Target, an acyl carrier protein from an unclassified Caballeronia: MLAAKLMDLLKSVRPESDFSRSEDFLEDGLLDSFDMLTLVSTIDDEFDISIDGLDIVPDHFRNVQAISLLIARYGVTQ

Starting antibody Fv: VH: QVQLVESGGGSVQPGRSLRLSCEASGFTFSSALMHWVRQPPGKGLEWVSSIYKNSNLIAYADSVKGRFTISRDNARNSLYLQMNSLRLEDTAFYYCAKSDLPVPYDDDLSFYWGQGTLVTVSS VL: QSVLTQPPSASGTPGQRVTISCSGSSSDIRGSSIYWYQQLPGTAPKLLIYRDDQRPSGVPDRFSGSRSGTSASLAISGLRSEDEADYYCAAFLLGDTLRLVFGTGTKVTVL

Backbone model:
């Protein structure tokens, strides 16, 4: 549920990337730093939250599990 | 059409203050990542500061930290730079700039620039 | 502290190919894309290349970008007199804080 929705959001940010085979989107070059800001904006809009600027760091966006753990701190769950 | 119009530049003595403004139109200002970038006459581009939507991420170049303050007013579509304790080396054209968000199947990430406003700091 | 280094100048005659290097000094740049800007005299910069090698609409295909590791290159083929400008690479870095880094700049002269 949440993982599938996060995959949809990732595809909306970078349609040419195949996120399903990656354990680290940043190391594998599937997202860059600018894509991370876009993804944050997309997540904020989708879940009606406001991710703190101090949380906008690479380690929170490396894979779907990391993103899920981050947004759980803002009340987003399955 | 994206438009960014800077104002508030001028000549001041060292130690004084100026406030720059940037009026924005043609895009959703409240969701944009906004920047100030400066360029001393005849020299290269230097990033000054950035501010993300809702002011939830603000960053400064080391050379201006503690002296300059970036802010935004989303209701007025305006970006500001308060420049205190101005120094000779702050003399530059100051550009307001925005980073766009990519959309699916249109990867034209635009970094739109205003025309700049000149700040001259001299005795 | 991240720095993008460019040669201060490059030159060529009309029709030649000119290349401009952009060398990063830190691993932070490895995780970021390189952008290229053209600044014609007396004007604001304009985007030429984004995400290492992509051209926006309206940019002629004689401009091309490439990337290897922390090094990037802009090539101008079929050099024209209107290409005489300053060229900057740039990167957006997100570490502990946001940073926007511009390259040192390259003045291209058409002989």
């Amino acid at each position: 549920m949440l993982a599938a929705k996060l995959m949809d959001l990732l595809k909306s940010v970078r349609p040419e990337s195949d996120f399903s085979r990656s354990e680290d989107f940043l190391e594998d070059g599937l997202l860059d730093s600018f894509d991370m800001l876009t993804l944050v904006s997309t997540i904020d809009d989708e879940f009606d939250i406001s991710i703190d600027g101090l949380d906008i760091v690479p380690d929170h966006f490396r894979n779907v599990q990391a993103i899920s753990l981050l947004i759980a701190r803002y009340g987003v769950t399955q | 059409q994206v438009q960014l119009v800077e104002s508030g530049g001028g000549s001041v003595q060292p130690g004084r203050s100026l406030r720059l403004s940037c009026e924005a139109s043609g895009f959703t200002f409240s969701s944009a990542l906004m920047h100030w970038v400066r360029q001393p006459p005849g020299k290269g581009l230097e990033w000054v500061s950035s501010i993300y939507k809702n002011s939830n991420l603000i960053a400064y170049a080391d050379s201006v930290k503690g002296r300059f303050t970036i802010s935004r007013d989303n209701a007025r579509n305006s970006l500001y730079l308060q420049m205190n304790s101005l120094r000779l080396e702050d003399t530059a054209f100051y550009y307001c700039a925005k980073s766009d968000l990519p959309v699916p199947y249109d990867d034209d990430l635009s970094f739109y620039w205003g025309q700049g406003t000149l700040v001259t700091v001299s005795s | 502290q991240s720095v993008l280094t460019q040669p201060p100048s490059a030159s060529g005659t009309p029709g030649q190919r000119v290349t401009i290097s952009c060398s990063g000094s830190s691993s932070d740049i490895r995780g970021s894309s390189i952008y290229w800007y053209q600044q014609l005299p007396g004007t604001a910069p304009k985007l030429l290349i984004y995400r290492d090698d992509q051209r926006p609409s309206g940019v002629p295909d004689r401009f091309s970008g490439s990337r290897s590791g922390t090094s990037a290159s802009l090539a101008i083929s079929g050099l024209r007199s209107e290409d005489e400008a300053d060229y900057y690479c740039a990167a957006f870095l997100l570490g502990d804080t946001l940073r926007l880094v511009f390259g040192t700049g390259t003045k291209v002269t058409v002989l």

The site centred on a helical stretch of the target from Ser33 to Asp45, where Phe34, Met36, Leu37 and Val40 offered nonpolar surface among small hydroxyl side chains and acids. Arg14, Glu27 and Asp32 lay on one side, and the segment from Ile49 to Ile56 on the other. Residues are numbered sequentially along each chain, not by an antibody scheme. H: and L: mark the binder's heavy and light chains, and unprefixed residues belong to the target. Every structure and binding outcome here was computed rather than measured.

In the starting model, CDR-H2 met the far end of the helix and the segment beyond it, CDR-H3 lay against Phe34 and Thr38, and the light chain covered Arg14 and Asp32 through Leu37. Each mutant was compared with the reference, the best design up to that point.

H:L57E + H:S99P + L:Y35I made the binder a worse one in the prediction. H:Leu57 had rested against Gly53, while H:Ser99 and L:Tyr35 had both met Phe34. The mutant could not be placed reliably, so its contacts were unknown. Disturbing the surroundings of Phe34 or adding an acid near an acidic target could each have hurt.

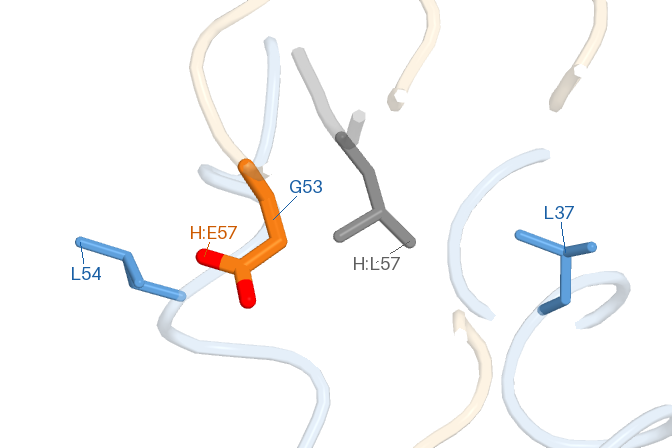
H:L57E near Leu37, Gly53 and Leu54, with the old side chain gray, the new one orange and target residues blue. Here and below, any dashes link polar atoms that lie close in one sampled model; some don't hold up in repeat predictions, and the text doesn't count them.

Binding-wise, the H:N54K mutant was predicted to be essentially unchanged. In CDR-H2, the asparagine had only grazed Ser50, whereas the longer lysine hydrogen-bonded to the backbone of Ile49. H:Tyr52 also gained contact with Ser41, and L:Gly31 a backbone hydrogen bond with Ser33. Extra contacts did not add up to a clear benefit, and the reference stayed.

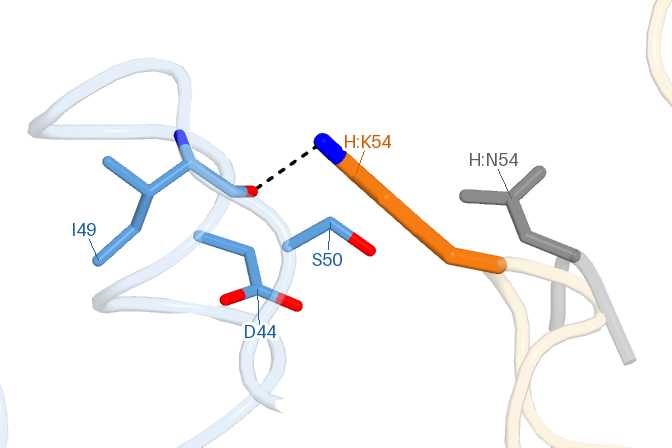
H:N54K with Asp44, Ile49 and Ser50.

In terms of predicted binding, L:S32F + L:R51N + L:L94Q was a step backward. L:Ser32 had skimmed Asp32 and Ser33, L:Arg51 had formed a salt bridge with Asp35, and L:Leu94 had lain against Ser33, Met36 and Leu37. No dependable pose emerged. Losing the charge pair, making a hydrophobic contact polar and adding a bulky ring were all plausible causes.

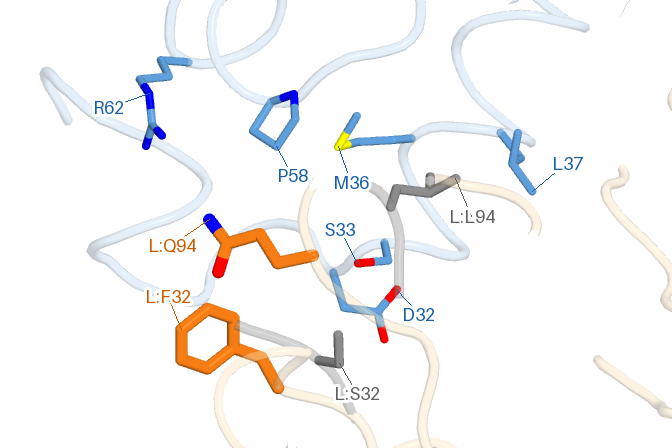
L:L94Q and L:S32F, laid onto the earlier design's pose, with Asp32, Ser33, Met36, Leu37, Pro58 and Arg62.

The computed reading on H:D107S was probably no real difference in affinity. This CDR-H3 aspartate had no persistent target contact, and the mutant's placement was too uncertain to say what the serine did. It was not kept.

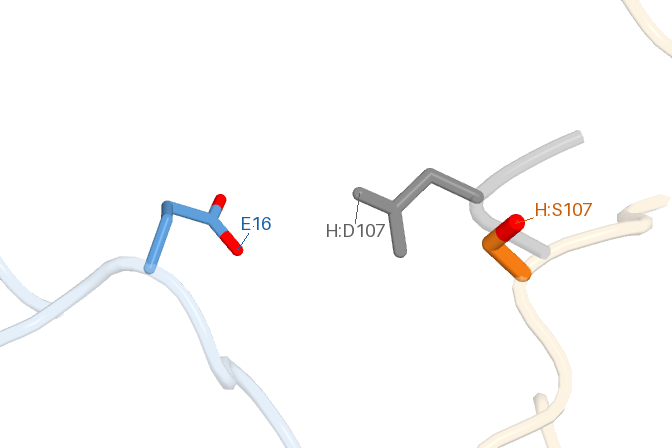
H:D107S with Glu16.

H:V103P + H:L109D made the binder engage the target better in the model. Neither original CDR-H3 residue had held a steady contact. H:Pro103 now sat against Phe34, and H:Leu101 and H:Phe111 joined it there, while H:Asp109 made no lasting contact. Proline restricts the backbone and may have shaped the loop around the aromatic ring, though the mutations were not tested apart. Both entered the reference.

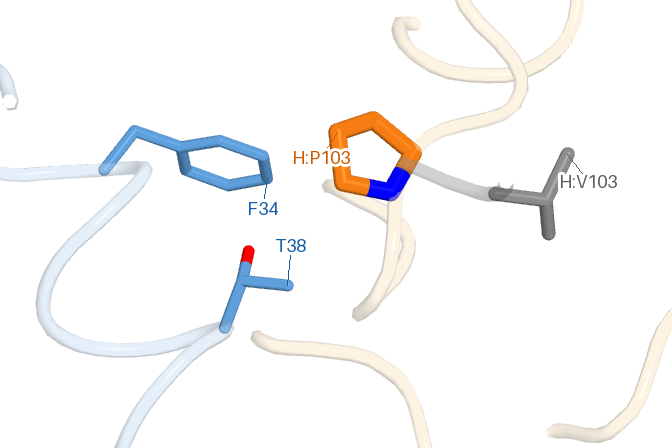
H:V103P with Phe34 and Thr38, the old binder laid onto the new pose.

Binding-wise, the H:P103K + L:R51Y + L:F92H mutant was predicted to be severely impaired. It replaced the proline beside Phe34, an arginine then paired with Glu16 and Asp35, and a CDR-L3 phenylalanine lying against Ser33, Phe34 and Leu37. With no trustworthy pose, blame could not be divided, but nonpolar cover and charge pairing had been altered at once.

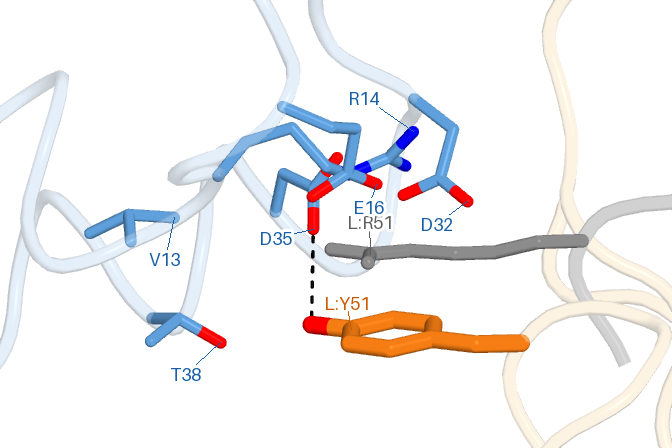
L:R51Y with Val13, Arg14, Glu16, Asp32, Asp35 and Thr38.

For modelled binding, L:Y35H was a step down from the reference. The CDR-L1 tyrosine had only brushed Asp32 and Phe34, and histidine kept no steady contact. However, H:Pro103 and H:Phe111 both lost Phe34, and L:Arg51 drew away from Arg14. The tyrosine may therefore have supported its neighbours in a way the smaller ring could not.

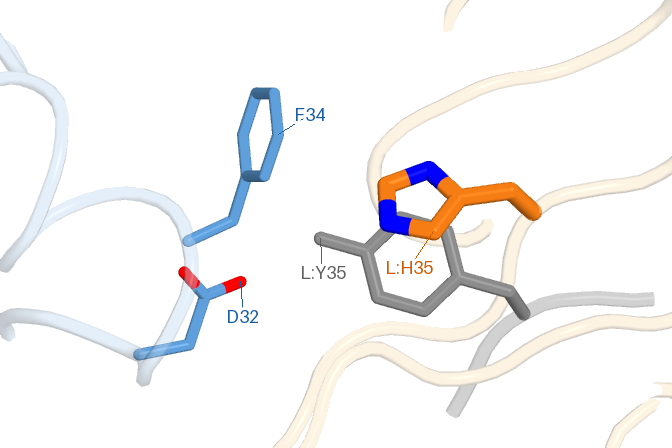
L:Y35H with Asp32 and Phe34.

The prediction for H:N54K + H:P104N + L:G31R was a large gain in affinity. In CDR-L1, a glycine that had hardly reached Leu31 and Asp32 became an arginine salt-bridged to Glu27. H:Lys54 again bonded to the Ile49 backbone, and position H:104 had no steady contact before or after. Elsewhere, H:Tyr52 gained a hydrogen bond to Asp44 and H:Leu101 reached Ser41. Since H:N54K alone had been neutral in an earlier background, the salt bridge was an attractive explanation, but a change in CDR-H3 shape could also have contributed. All three were carried forward.

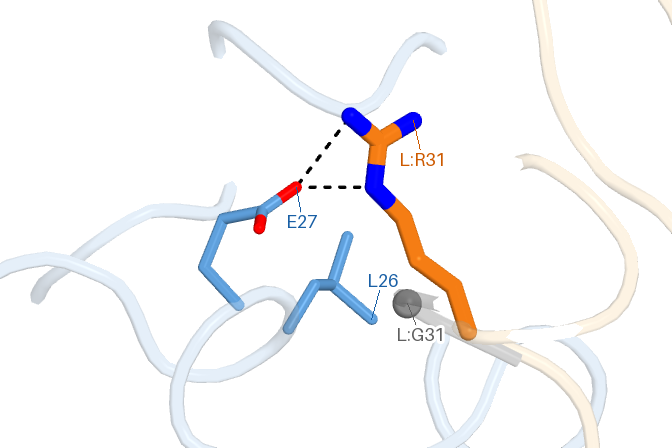
L:G31R with Leu26 and Glu27.

H:L101F made the binder far worse by the calculation. The leucine had spanned Phe34, Leu37, Thr38 and Ser41, but phenylalanine retained only Leu37 and Thr38. H:Tyr52 lost its bond to Asp44 and H:Leu57 lost Ile56, although L:Leu94 gained Leu37. The flat, larger ring apparently fitted the helix face poorly and unsettled CDR-H2 as well.

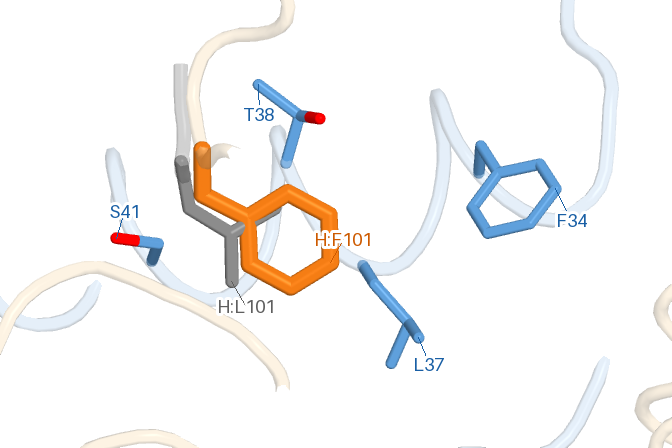
H:L101F with Phe34, Leu37, Thr38 and Ser41.

Binding-wise, the L:S32A mutant was expected to be about the same. The serine's contact with Asp32 and Ser33 had been faint, and alanine made none that lasted. The hydroxyl seemed to contribute little in this reference, which stayed in place.

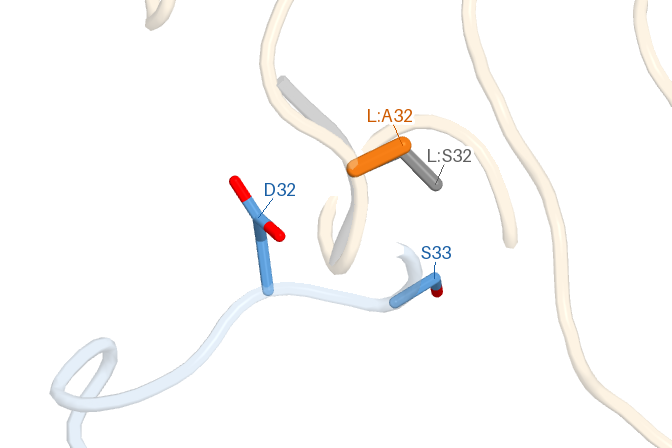
L:S32A with Asp32 and Ser33.

In terms of predicted binding, H:Y52F was an improvement over the reference. The tyrosine had lain against Leu37 and Ser41 and hydrogen-bonded to Asp44 and the Ser41 backbone. Phenylalanine gave up those bonds, kept the nonpolar contacts and added Val40. H:Asn56 took over bonding to Asp44, L:Ser32 bonded to Ser33, and L:Leu94 met Leu37 as H:Leu33 left it. A plain ring probably suited this hydrophobic patch better, especially with a neighbour satisfying the acid. The mutation was kept.

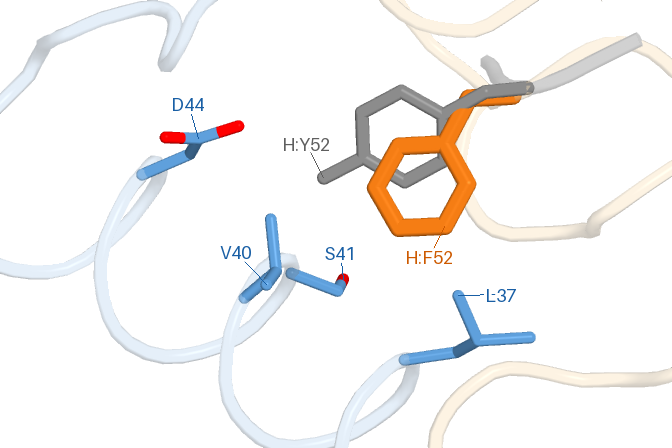
H:Y52F with Leu37, Val40, Ser41 and Asp44.

The computed reading on L:F92D was a heavy loss in affinity. The phenylalanine had rested on Phe34. Aspartate hydrogen-bonded to the backbone of Ser33 and Phe34, but brought its negative charge close to Asp32. The bonds from H:Asn56 to Asp44 and from L:Ser32 to Ser33 disappeared, as did the contact of L:Leu94 with Met36. New hydrogen bonds and some added heavy-chain packing apparently could not pay for the lost ring and the repulsion.

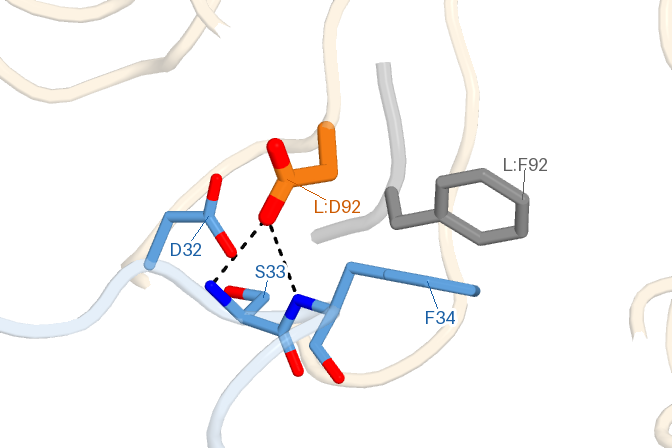
L:F92D with Asp32, Ser33 and Phe34.

H:K53P made the binder better in the prediction. The lysine had hydrogen-bonded to Ser41 and formed a salt bridge with Asp45, whereas proline only skimmed Ser41. Next door, H:Lys54 gained contact with Asp44 and a hydrogen bond to its backbone. Proline may have fixed CDR-H2 in a useful shape, worth more than a probably exposed salt bridge. This became the reference.

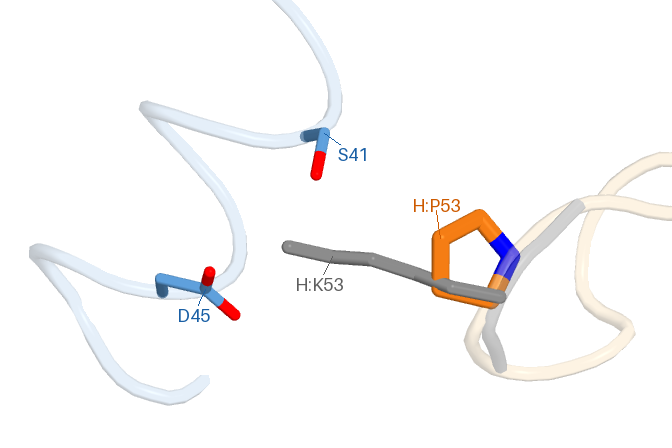
H:K53P with Ser41 and Asp45.

Binding-wise, the H:K54T + H:L101T + L:Y35S mutant was modelled as badly impaired. H:Thr54 bonded to Ser50 in place of the Asp44 and Ile49 backbones. H:Thr101 kept Phe34 and Thr38 and bonded to Ser41, but lost Leu37. L:Ser35 lacked even the tyrosine's light touch on Phe34, and H:Phe52 lost Ser41. All three side chains had shrunk, so lost reach and filling were likely, though no single mutation could be blamed.

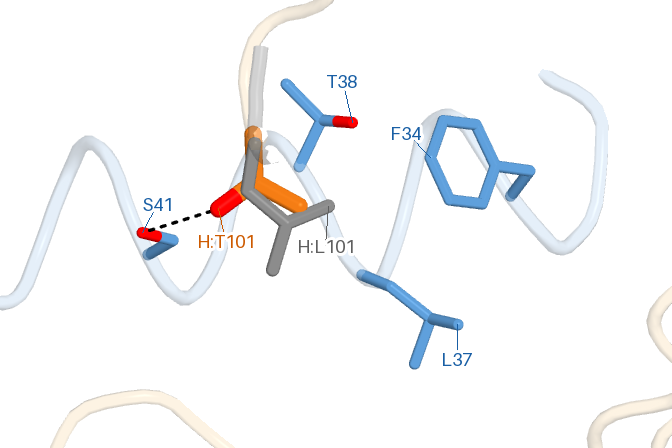
H:L101T with Phe34, Leu37, Thr38 and Ser41.

In terms of expected binding, H:D109S + L:R30L + L:R99S was neither a gain nor a loss. L:Arg30 had only brushed Glu27, the other two had no persistent contact, and none of the replacements made one. These charges seemed dispensable as a group, and the reference was retained.

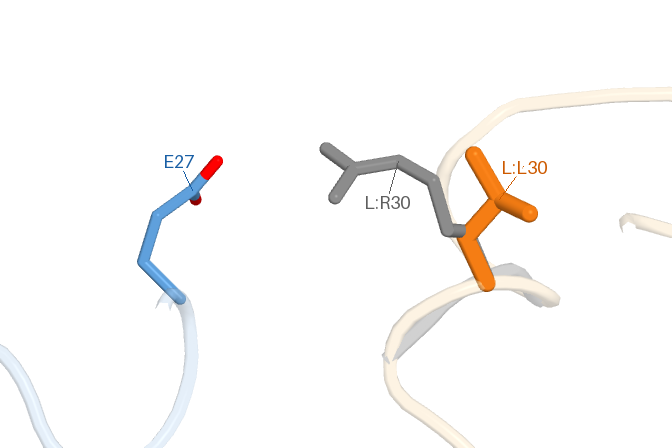
L:R30L with Glu27.

The best design overall was the reference established by H:K53P. It carried H:Y52F + H:K53P + H:N54K + H:V103P + H:P104N + H:L109D + L:G31R, had a confidently modelled interface, and was predicted to bind far better than the start.

Its sequence: VH: QVQLVESGGGSVQPGRSLRLSCEASGFTFSSALMHWVRQPPGKGLEWVSSIFPKSNLIAYADSVKGRFTISRDNARNSLYLQMNSLRLEDTAFYYCAKSDLPPNYDDDDSFYWGQGTLVTVSS VL: QSVLTQPPSASGTPGQRVTISCSGSSSDIRRSSIYWYQQLPGTAPKLLIYRDDQRPSGVPDRFSGSRSGTSASLAISGLRSEDEADYYCAAFLLGDTLRLVFGTGTKVTVL

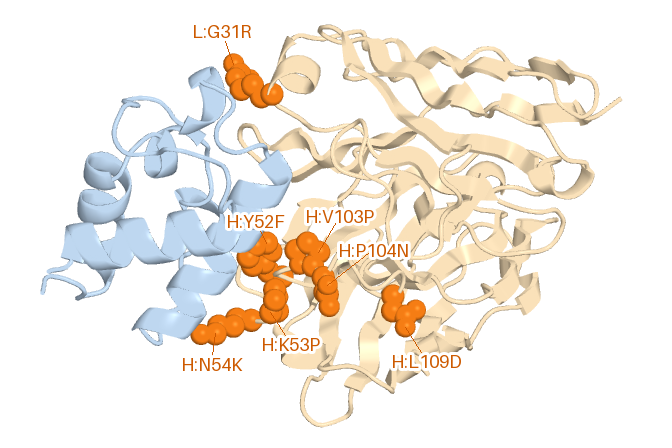
The whole final complex, with the target pale blue, the binder pale orange and side chains that differ from the start as orange spheres.

Taken together, the predictions favored a close-fitting nonpolar surround for Phe34 and Leu37. H:Leu101, H:Pro103, H:Phe111 and L:Phe92 enclosed Phe34 along with H:Ser99, while H:Phe52, H:Leu101, L:Leu94 and L:Leu98 covered Leu37. The preferred side chains were leucine at H:101, phenylalanine at H:52 and L:92, and tyrosine at L:35 as an apparent support.

Around that core, the favored design placed arginines at L:31 and L:51 opposite Glu27 and Asp35, and L:Ser33 against Asp32. In CDR-H2, proline at H:53 accompanied a long hydrogen-bond donor at H:54 and an asparagine at H:56, which together engaged Asp44 and the backbone from Ile49 to Gly53. The predictions argued against an acid at L:92 near Asp32, an aromatic ring at H:101, a smaller residue at L:35, and trading core nonpolar contact for hydrogen bonds.